# Mutating a nanobody against a Sphingomonas TonB domain

A methionine, with its long, flexible, oily side chain, follows a cysteine and a proline in one loop of the target, a TonB C-terminal domain-containing protein from an unclassified Sphingomonas. The binder was a nanobody, and each mutant was made from the running best and compared with it. All structures and binding outcomes here were computed, and none was measured.

Target sequence: MICSMIAPALLAAACAELPPQPVTAGVRLHHWTRTGPLRLRADKVVEDSRCPMNARCIHAGRAIVRVTIRDGRKPRSLDLTLGEPARVGGWTVTLVAVSPEKMAGQQRPPAPYRFAFQVSR

Starting nanobody: EVQLVESGGGLVQAGGSLRLSCAASGSLSNVVSMGWYRQAPGKQRVVVASIFFYDITDYSNSVKGRFTISRDNAKNTVYLQMNSLKPEDTAVYYCWLKKIDGAFYWGQGTQVTVSS

Computed backbone of the complex, before any changes:
């Protein structure tokens, strides 16, 4: 399979270099953005049960974001789970980052959500 | 196992600069992000900078424009360049690393003290 996702540096993994894949970061809720051939809007954070950075959890948890995707046709709504590729109209769409990271013991959310999406064939 | 070792902390006058380093070793597969958080005495921990795949970065509003996170993949090292330091930046700075399965690792931290 393909190398570690942190900086496909490939030093330890000896992986083949993949073609560049469109990635758009810093996407905010309710804003349209373009990633490769698709336009995406993050509509809602359906779940954010990720393990807080300052805790050890039995389960990793997950983040699920509802998105609307448009490829020049009818908009489609679907839920993307962080790190899990999803097929949309001949394309693979992956939610690859959700920030900020969670911290246990915080009284207020530290900042508005931002997302990164990758689109590949 | 992952080990993270922070360095580069110290005492600096307001307006000054410091560069923190975080060397990662051990099992470095399936890493999804790295970054820095800080904790000042009596305050909550705050994530200040994160770096993801393809060098996608994110910053807290309090440091945006002043701090820059970067990495050297050949050395498995992440840096935090801190410019225009303020007394409010005084804290212990911790490097962290997150894997796809949700595991987090962090080091022992490095003290940054900014005098007025």
């Amino acid at each position: 399979m393909i190398c570690s996702m942190i900086a496909p540096a490939l030093l330890a993994a000896a992986c083949a270099e993949l073609p560049p894949q469109p990635v758009t970061a810093g996407v905010r809720l309710h804003h349209w953005t373009r990633t490769g051939p698709l336009r995406l809007r993050a509509d809602k954070v359906v779940e954010d049960s990720r393990c807080p950075m300052n805790a050890r959890c039995i389960h990793a948890g997950r983040a699920i974001v509802r998105v609307t995707i448009r490829d020049g046709r009818k908009p489609r709504s679907l839920d993307l789970t962080l790190g899990e590729p999803a097929r949309v109209g001949g394309w693979t769409v992956t939610l690859v980052a959700v920030s900020p990271e969670k911290m246990a013991g915080q009284q207020r959310p530290p900042a508005p959500y931002r997302f990164a999406f990758q689109v590949s064939r | 196992e992952v080990q993270l070792v922070e360095s580069g902390g110290g005492l600096v006058q307001a307006g000054g600069s410091l560069r923190l380093s975080c060397a990662a070793s051990g099992s470095l597969s399936n890493v999804v992000s790295m970054g820095w958080y800080r904790q000042a005495p009596g305050k909550q921990r705050v994530v200040v900078a994160s770096i993801f795949f393809y060098d996608i970065t994110d910053y807290s509003n309090s440091v945006k424009g002043r701090f820059t996170i970067s990495r050297d993949n050949a050395k498995n090292t992440v840096y935090l360049q801190m410019n225009s330091l303020k007394p409010e930046d005084t804290a212990v700075y911790y490097c962290w690393l997150k894997k796809i399965d949700g595991a987090f690792y962090w080091g022992q931290g490095t003290q940054v003290t900014v005098s007025s």

Numbering is sequential along each chain and follows no antibody scheme.

## F52R, K98D and D101E

With F52R in CDR2 and K98D and D101E in CDR3, the mutant scored below the starting design. The mutations added a positive charge, reversed another and lengthened an acid. Neither design had a reliable pose, so contacts could not explain the drop.

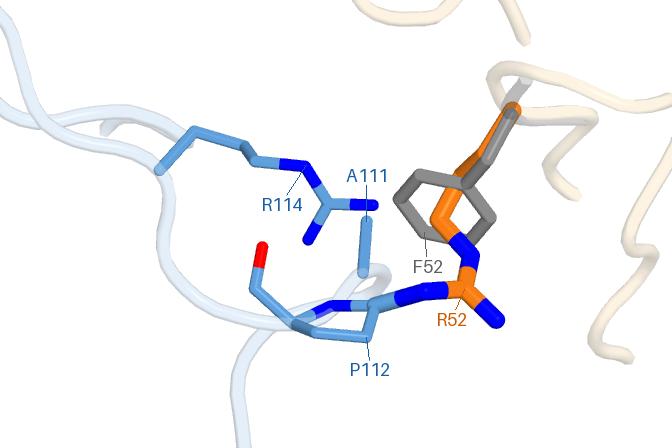
F52R near target A111, P112 and R114, with the old binder laid onto the new pose, the old side chain gray, the new one orange and target residues blue. Throughout, dashed lines are the polar contacts of just the one model drawn; a bond that most other predictions lack is treated as absent in the text.

## F52I, F53N and K98R

Combining F52I, F53N and K98R was predicted to weaken binding. CDR2 lost its neighboring aromatic rings while CDR3 kept its charge, but the nanobody's placement remained too uncertain to interpret.

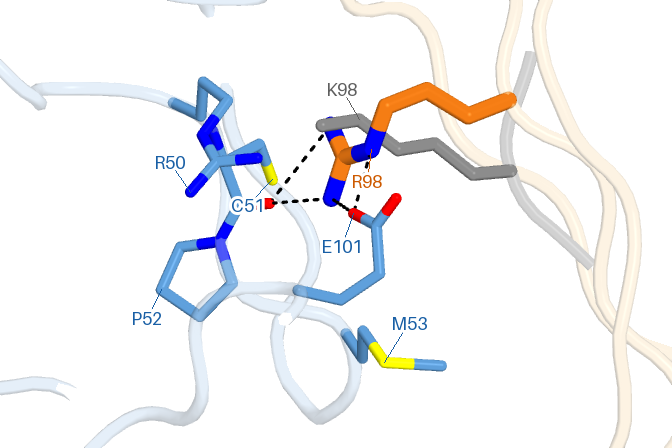
K98R near target R50, C51, P52, M53 and E101.

## S29Y, V31A and F52D

The mutant carrying S29Y and V31A in CDR1, plus F52D, scored about level with the start. Despite changes in bulk and charge, no dependable pose emerged, and the starting design remained the running best.

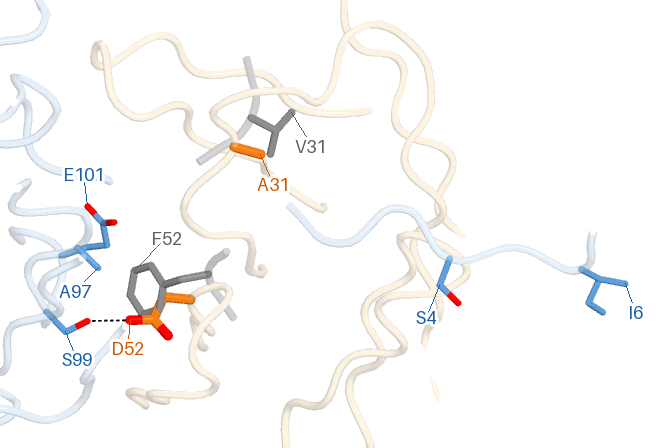
F52D and V31A with target S4, I6, A97, S99 and E101.

## V31Q

V31Q alone scored above the start and became the running best. The complex now had a credible pose, although the polar Q31 made no lasting contact with the target. Its benefit may have been indirect, perhaps through the shape of CDR1.

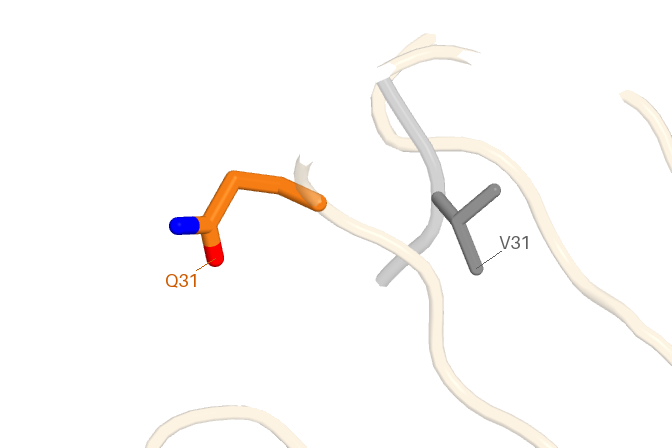
V31Q, with the old binder laid onto the new pose and no target residue close enough to draw.

## Y54W, I56V and D58Q

Together, Y54W, I56V and D58Q were predicted to bind far worse. In the running best, Y54 lay against target P20, V23 and Q118 and hydrogen-bonded to that glutamine. Binder I56 covered target V23 and A25, while D58 formed a salt bridge with target R114. The mutant altered all these CDR2 side chains at once and had no reliable pose.

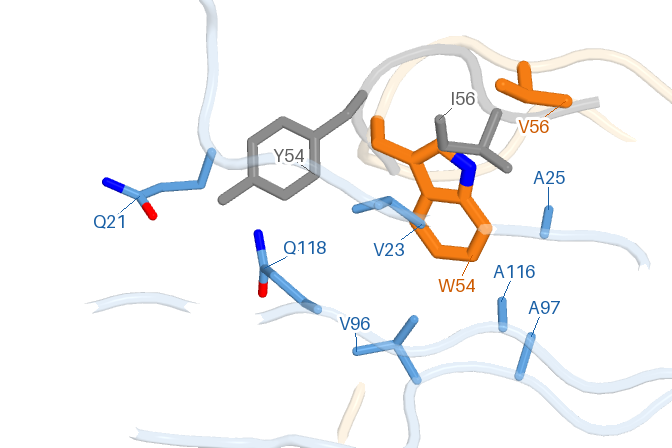
Y54W and I56V near target V23, A25, V96 and Q118.

## F52Y, Y54G and K98N

A mutant with F52Y, Y54G and K98N also scored far below the running best. Binder F52 had rested on target A97, and K98 had paired with target E101. Glycine removed the ring at 54 and asparagine the charge at 98; either could have contributed to the pose becoming uncertain.

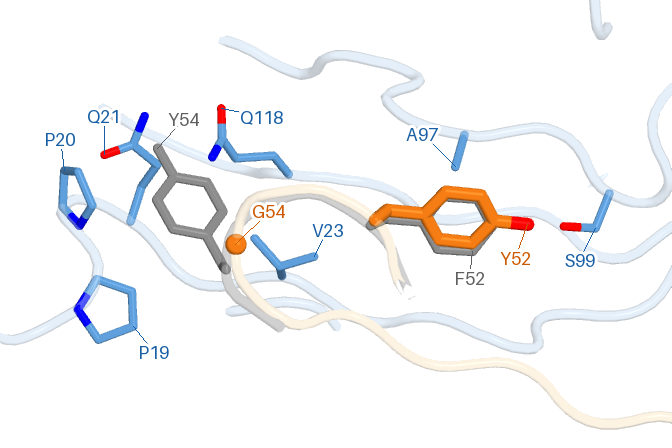
F52Y and Y54G laid onto the earlier pose, near target P20, V23, A97 and Q118.

## F52Y and D58Y

Pairing F52Y with D58Y gave worse predicted binding. The first added a hydroxyl to the ring on target A97, and the second removed the acid facing target R114. No trustworthy pose showed where either tyrosine went.

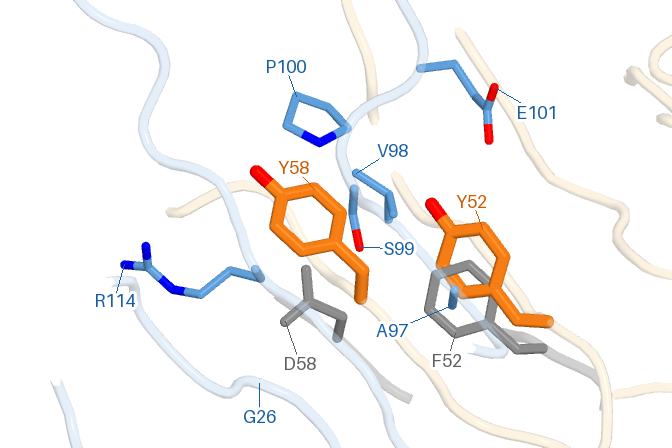
F52Y and D58Y near target A97, S99, E101 and R114.

## Y54R, D58H and K98R

Y54R, D58H and K98R together scored below the running best. Arginine brought charge to the largely nonpolar patch around target P20 and V23, and histidine could not replace the negative charge beside target R114. With the pose unresolved, these remained only possible causes.

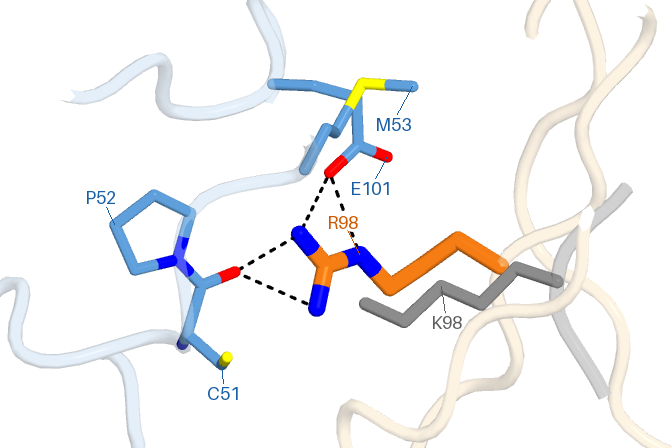
K98R near target C51, P52, M53 and E101.

## F52I, Y54Q and Y59E

The F52I, Y54Q and Y59E mutant was predicted to bind worse and could not be placed reliably. It gave up the rings that had met target A97 and V23, along with Y59, which had only grazed target R114. A new acid near that arginine did not rescue the combination.

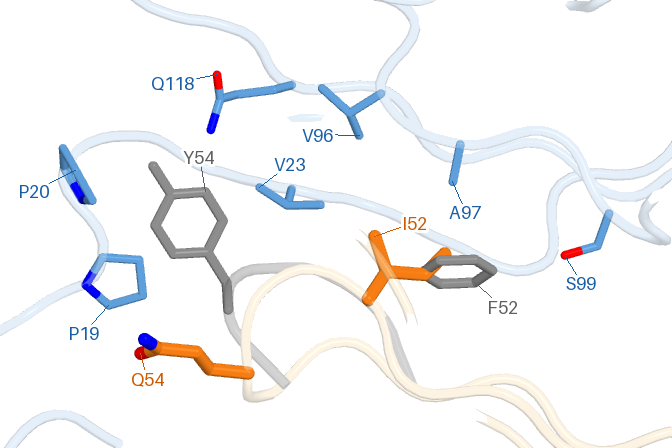
Y54Q and F52I laid onto the earlier pose, near target P20, V23, A97 and Q118.

## D58Y

On its own, D58Y scored below the running best. Tyrosine could not keep the aspartate's salt bridge to target R114, and the pose became uncertain. The charge pair therefore seemed useful in this version of the nanobody.

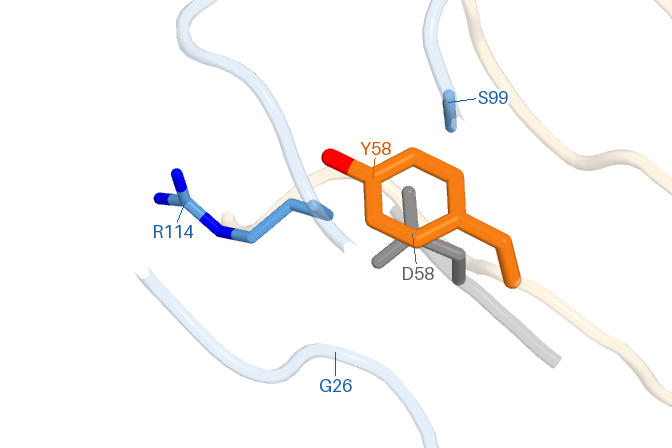
D58Y near target G26, S99 and R114.

## S50F

Predicted binding fell with S50F in CDR2. The serine had made no consistent target contact, so lost contacts did not explain the result. A bulky ring may have crowded its surroundings, though there was no dependable pose to confirm this.

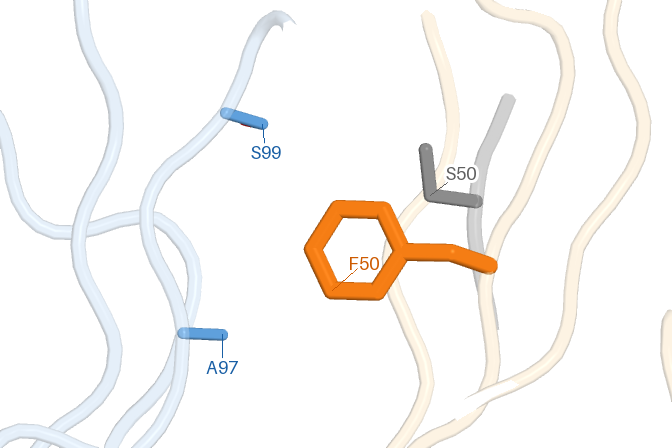
S50F near target A97 and S99.

## F52G, D58E and F104W

F52G, D58E and F104W produced a lower-scoring mutant with no settled pose. Glycine removed the ring on target A97, and glutamate lengthened the acid facing target R114. In CDR3, tryptophan enlarged a side chain that had lain against target M53 and E101. Their effects could not be separated.

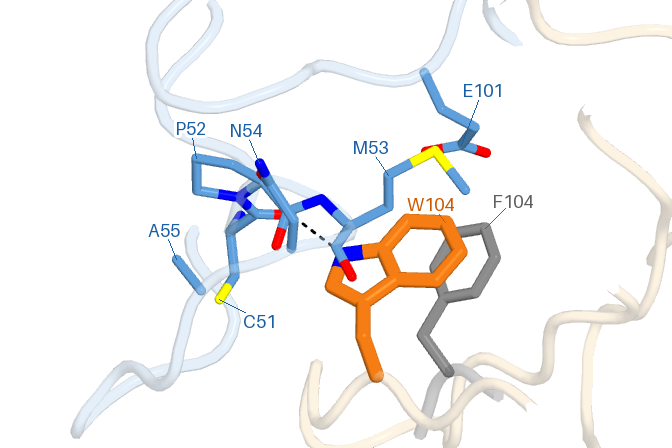
F104W near target P52, M53 and E101.

## F53N and D101S

With F53N and D101S, the mutant scored far above the running best and replaced it. Binder position 53 had no persistent target contact before or after. Binder S101, unlike the aspartate, formed a backbone-to-backbone hydrogen bond with target A60. Because that bond uses no side chain, a smaller, neutral residue may simply have let CDR3 approach, although neither mutation was tested alone.

Elsewhere, binder D58, W96 and F104 gained packing against target S99, P52's loop neighbor across the site E101, and P52, respectively. Binder Y37 lost its hydrogen bond to the backbone of target E101, and I56 left target A25.

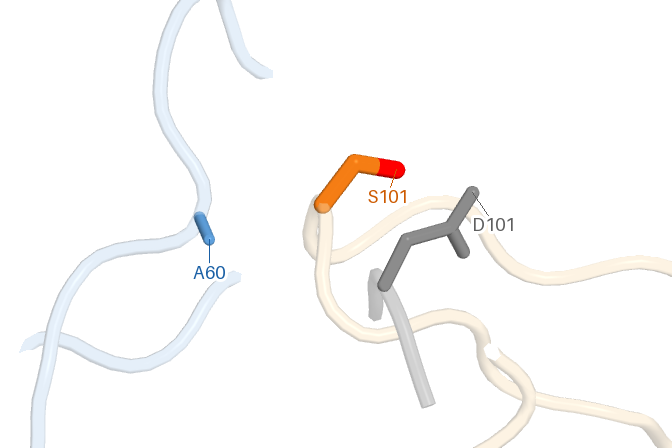
D101S beside target A60.

## Y54I

Y54I was predicted to bind far worse than the new running best. The tyrosine had leaned on target Q118, and with isoleucine the pose was no longer reliable. A shorter side chain, branched near the backbone, may have suited this spot poorly despite being hydrophobic.

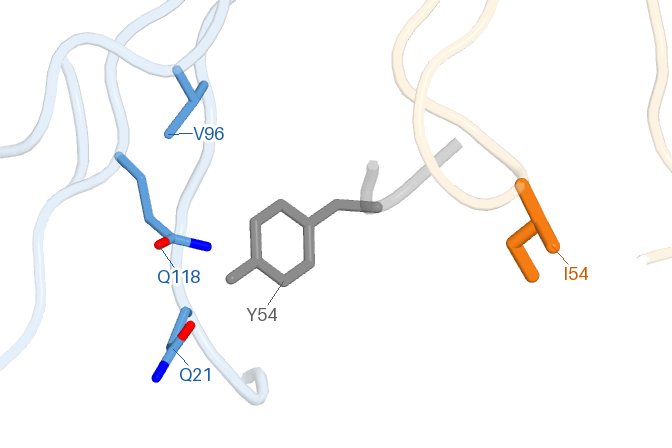
Y54I laid onto the earlier pose, near target Q21, V96 and Q118.

## I56P

I56P scored far below the running best. Isoleucine had filled a hydrophobic patch formed by target V23, V96 and A116, whereas proline met target R114 in a shifted pose. New contacts appeared, including a hydrogen bond from binder S33 to target E101, but framework residues Y37 and R45 lost their hold on target M53, M103 and Q106. Proline's short reach and constrained backbone probably disrupted the fit.

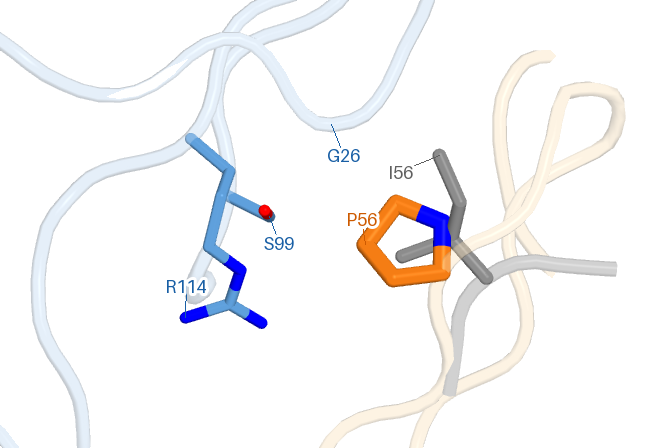
I56P near target G26, S99 and R114, with the old binder laid onto the new pose.

## F52Y, Y54M and F104S

The combination of F52Y, Y54M and F104S was predicted to bind better and became the running best. Binder Y52 kept the contact with target A97 and extended to S99. M54 retained target Q118 and added V96, perhaps because an unbranched, flexible chain could follow that surface. S104 still touched target M53 but gave up P52 and E101.

Binder K98 gained packing on target M53 and a hydrogen bond to the backbone of C51, while W106 took up target M103. Binder Y37 and R45 lost their packing on those methionines. The gain belonged to the set, since F52Y had also appeared in lower-scoring mutants.

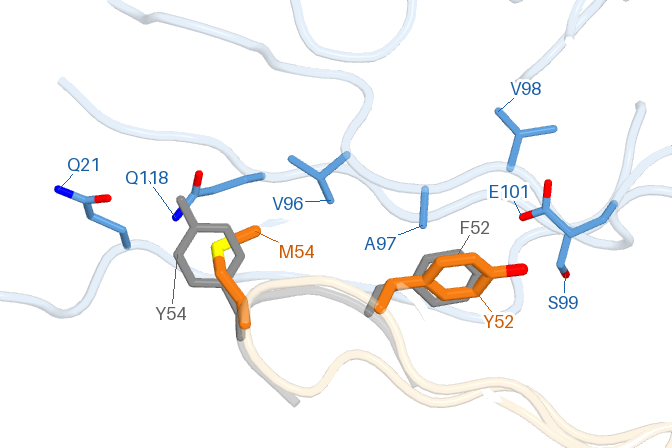
F52Y and Y54M near target V96, A97, S99 and Q118.

## D58M and Y59W

D58M with Y59W scored far below the running best. Methionine lay against target S99, A111 and R114 but lacked the aspartate's hydrogen bond to S99 and salt bridge to R114. W59 lost the tyrosine's faint touch on that arginine. The pose moved, separating binder M54 from target V96 and I56 from target V23, and bringing binder K98 close to the similarly charged target R50.

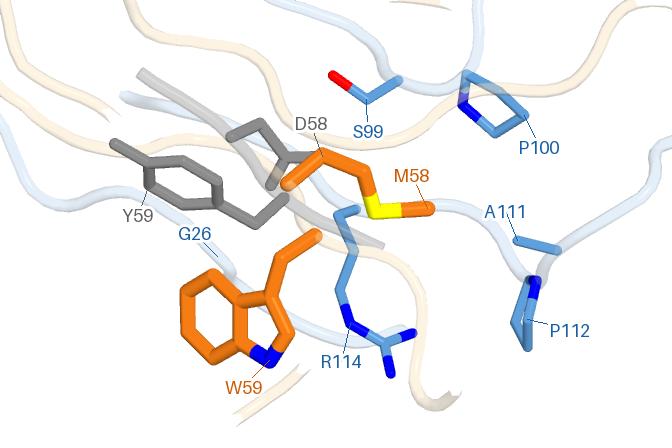
D58M and Y59W near target S99, P100, A111 and R114.

## T57W, D58F and G102D

Predicted binding dropped steeply with T57W, D58F and G102D, and no reliable pose remained. Binder T57 had only brushed target A25, and G102 had skimmed target C51 and A60. Larger residues may not have fitted there, while phenylalanine also removed the polar bonds to target S99 and R114.

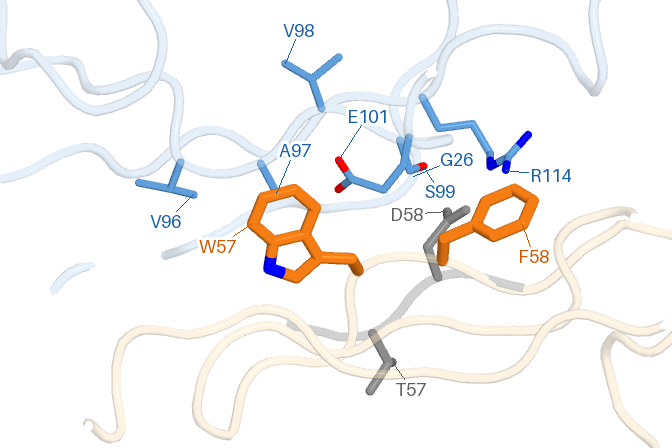
T57W and D58F laid onto the earlier pose, near target G26, S99 and R114.

## V32T, D58Y and K98R

The V32T, D58Y and K98R mutant scored above the running best and took its place. Binder position 32 still made no regular target contact. Y58 traded the aspartate's polar bonds for packing across target S99, P100 and R114. R98 kept the hydrogen bond to the backbone of target C51 and the contact with M53, but lost the salt bridge to target E101. That glutamate instead accepted hydrogen bonds from binder S50 and Y52.

D58Y alone had scored lower in an earlier background, so its value apparently depended on the surrounding mutations.

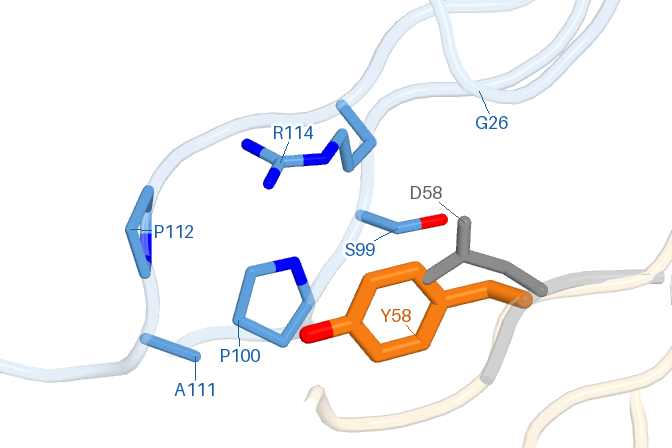
D58Y near target S99, P100 and R114.

## What the predictions favor

The best design overall carried V31Q, V32T, F52Y, F53N, Y54M, D58Y, K98R, D101S and F104S. It was predicted to bind far better than the start, with a confidently modelled interface.

Final nanobody: EVQLVESGGGLVQAGGSLRLSCAASGSLSNQTSMGWYRQAPGKQRVVVASIYNMDITYYSNSVKGRFTISRDNAKNTVYLQMNSLKPEDTAVYYCWLRKISGASYWGQGTQVTVSS

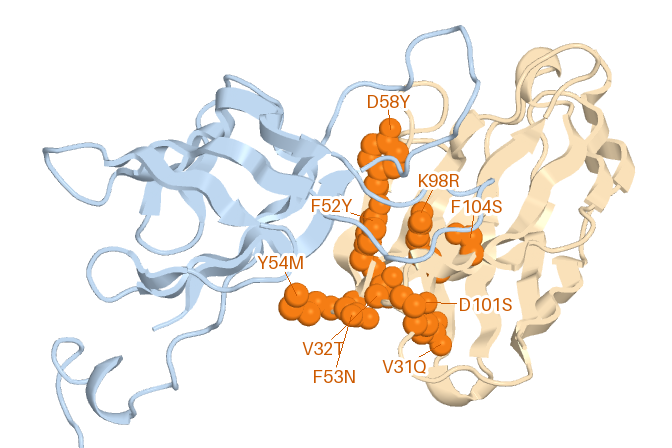
The final complex, with the target pale blue, the binder pale orange and side chains that differ from the start as orange spheres.

Along the target's strands, the predictions favored hydrophobic CDR2 side chains: a flexible methionine at 54 against target V96 and Q118, and isoleucine at 56 over target V23, V96 and A116. Binder S50 and Y52 supplied hydroxyls for target E101, with Y52 also resting on target A97 and hydrogen-bonding to S99. Facing target R114, position 58 worked as aspartate or, in the final setting, tyrosine.

In the target's loops, M53 was surrounded by binder W96, R98, S104 and W106. Target backbone hydrogen bonds came from binder R98 to C51, S101 to A60 and W106 to M53. The framework also contributed, with binder Y37 and W106 on target M103, V47 on target P100, and Q44 and R45 at target Q106. Glutamine at binder position 31 helped without a steady contact.

The predictions argued against phenylalanine at binder position 50, isoleucine at 54 and proline at 56, each tested alone, and against giving up the acid at 58 without supporting changes around it.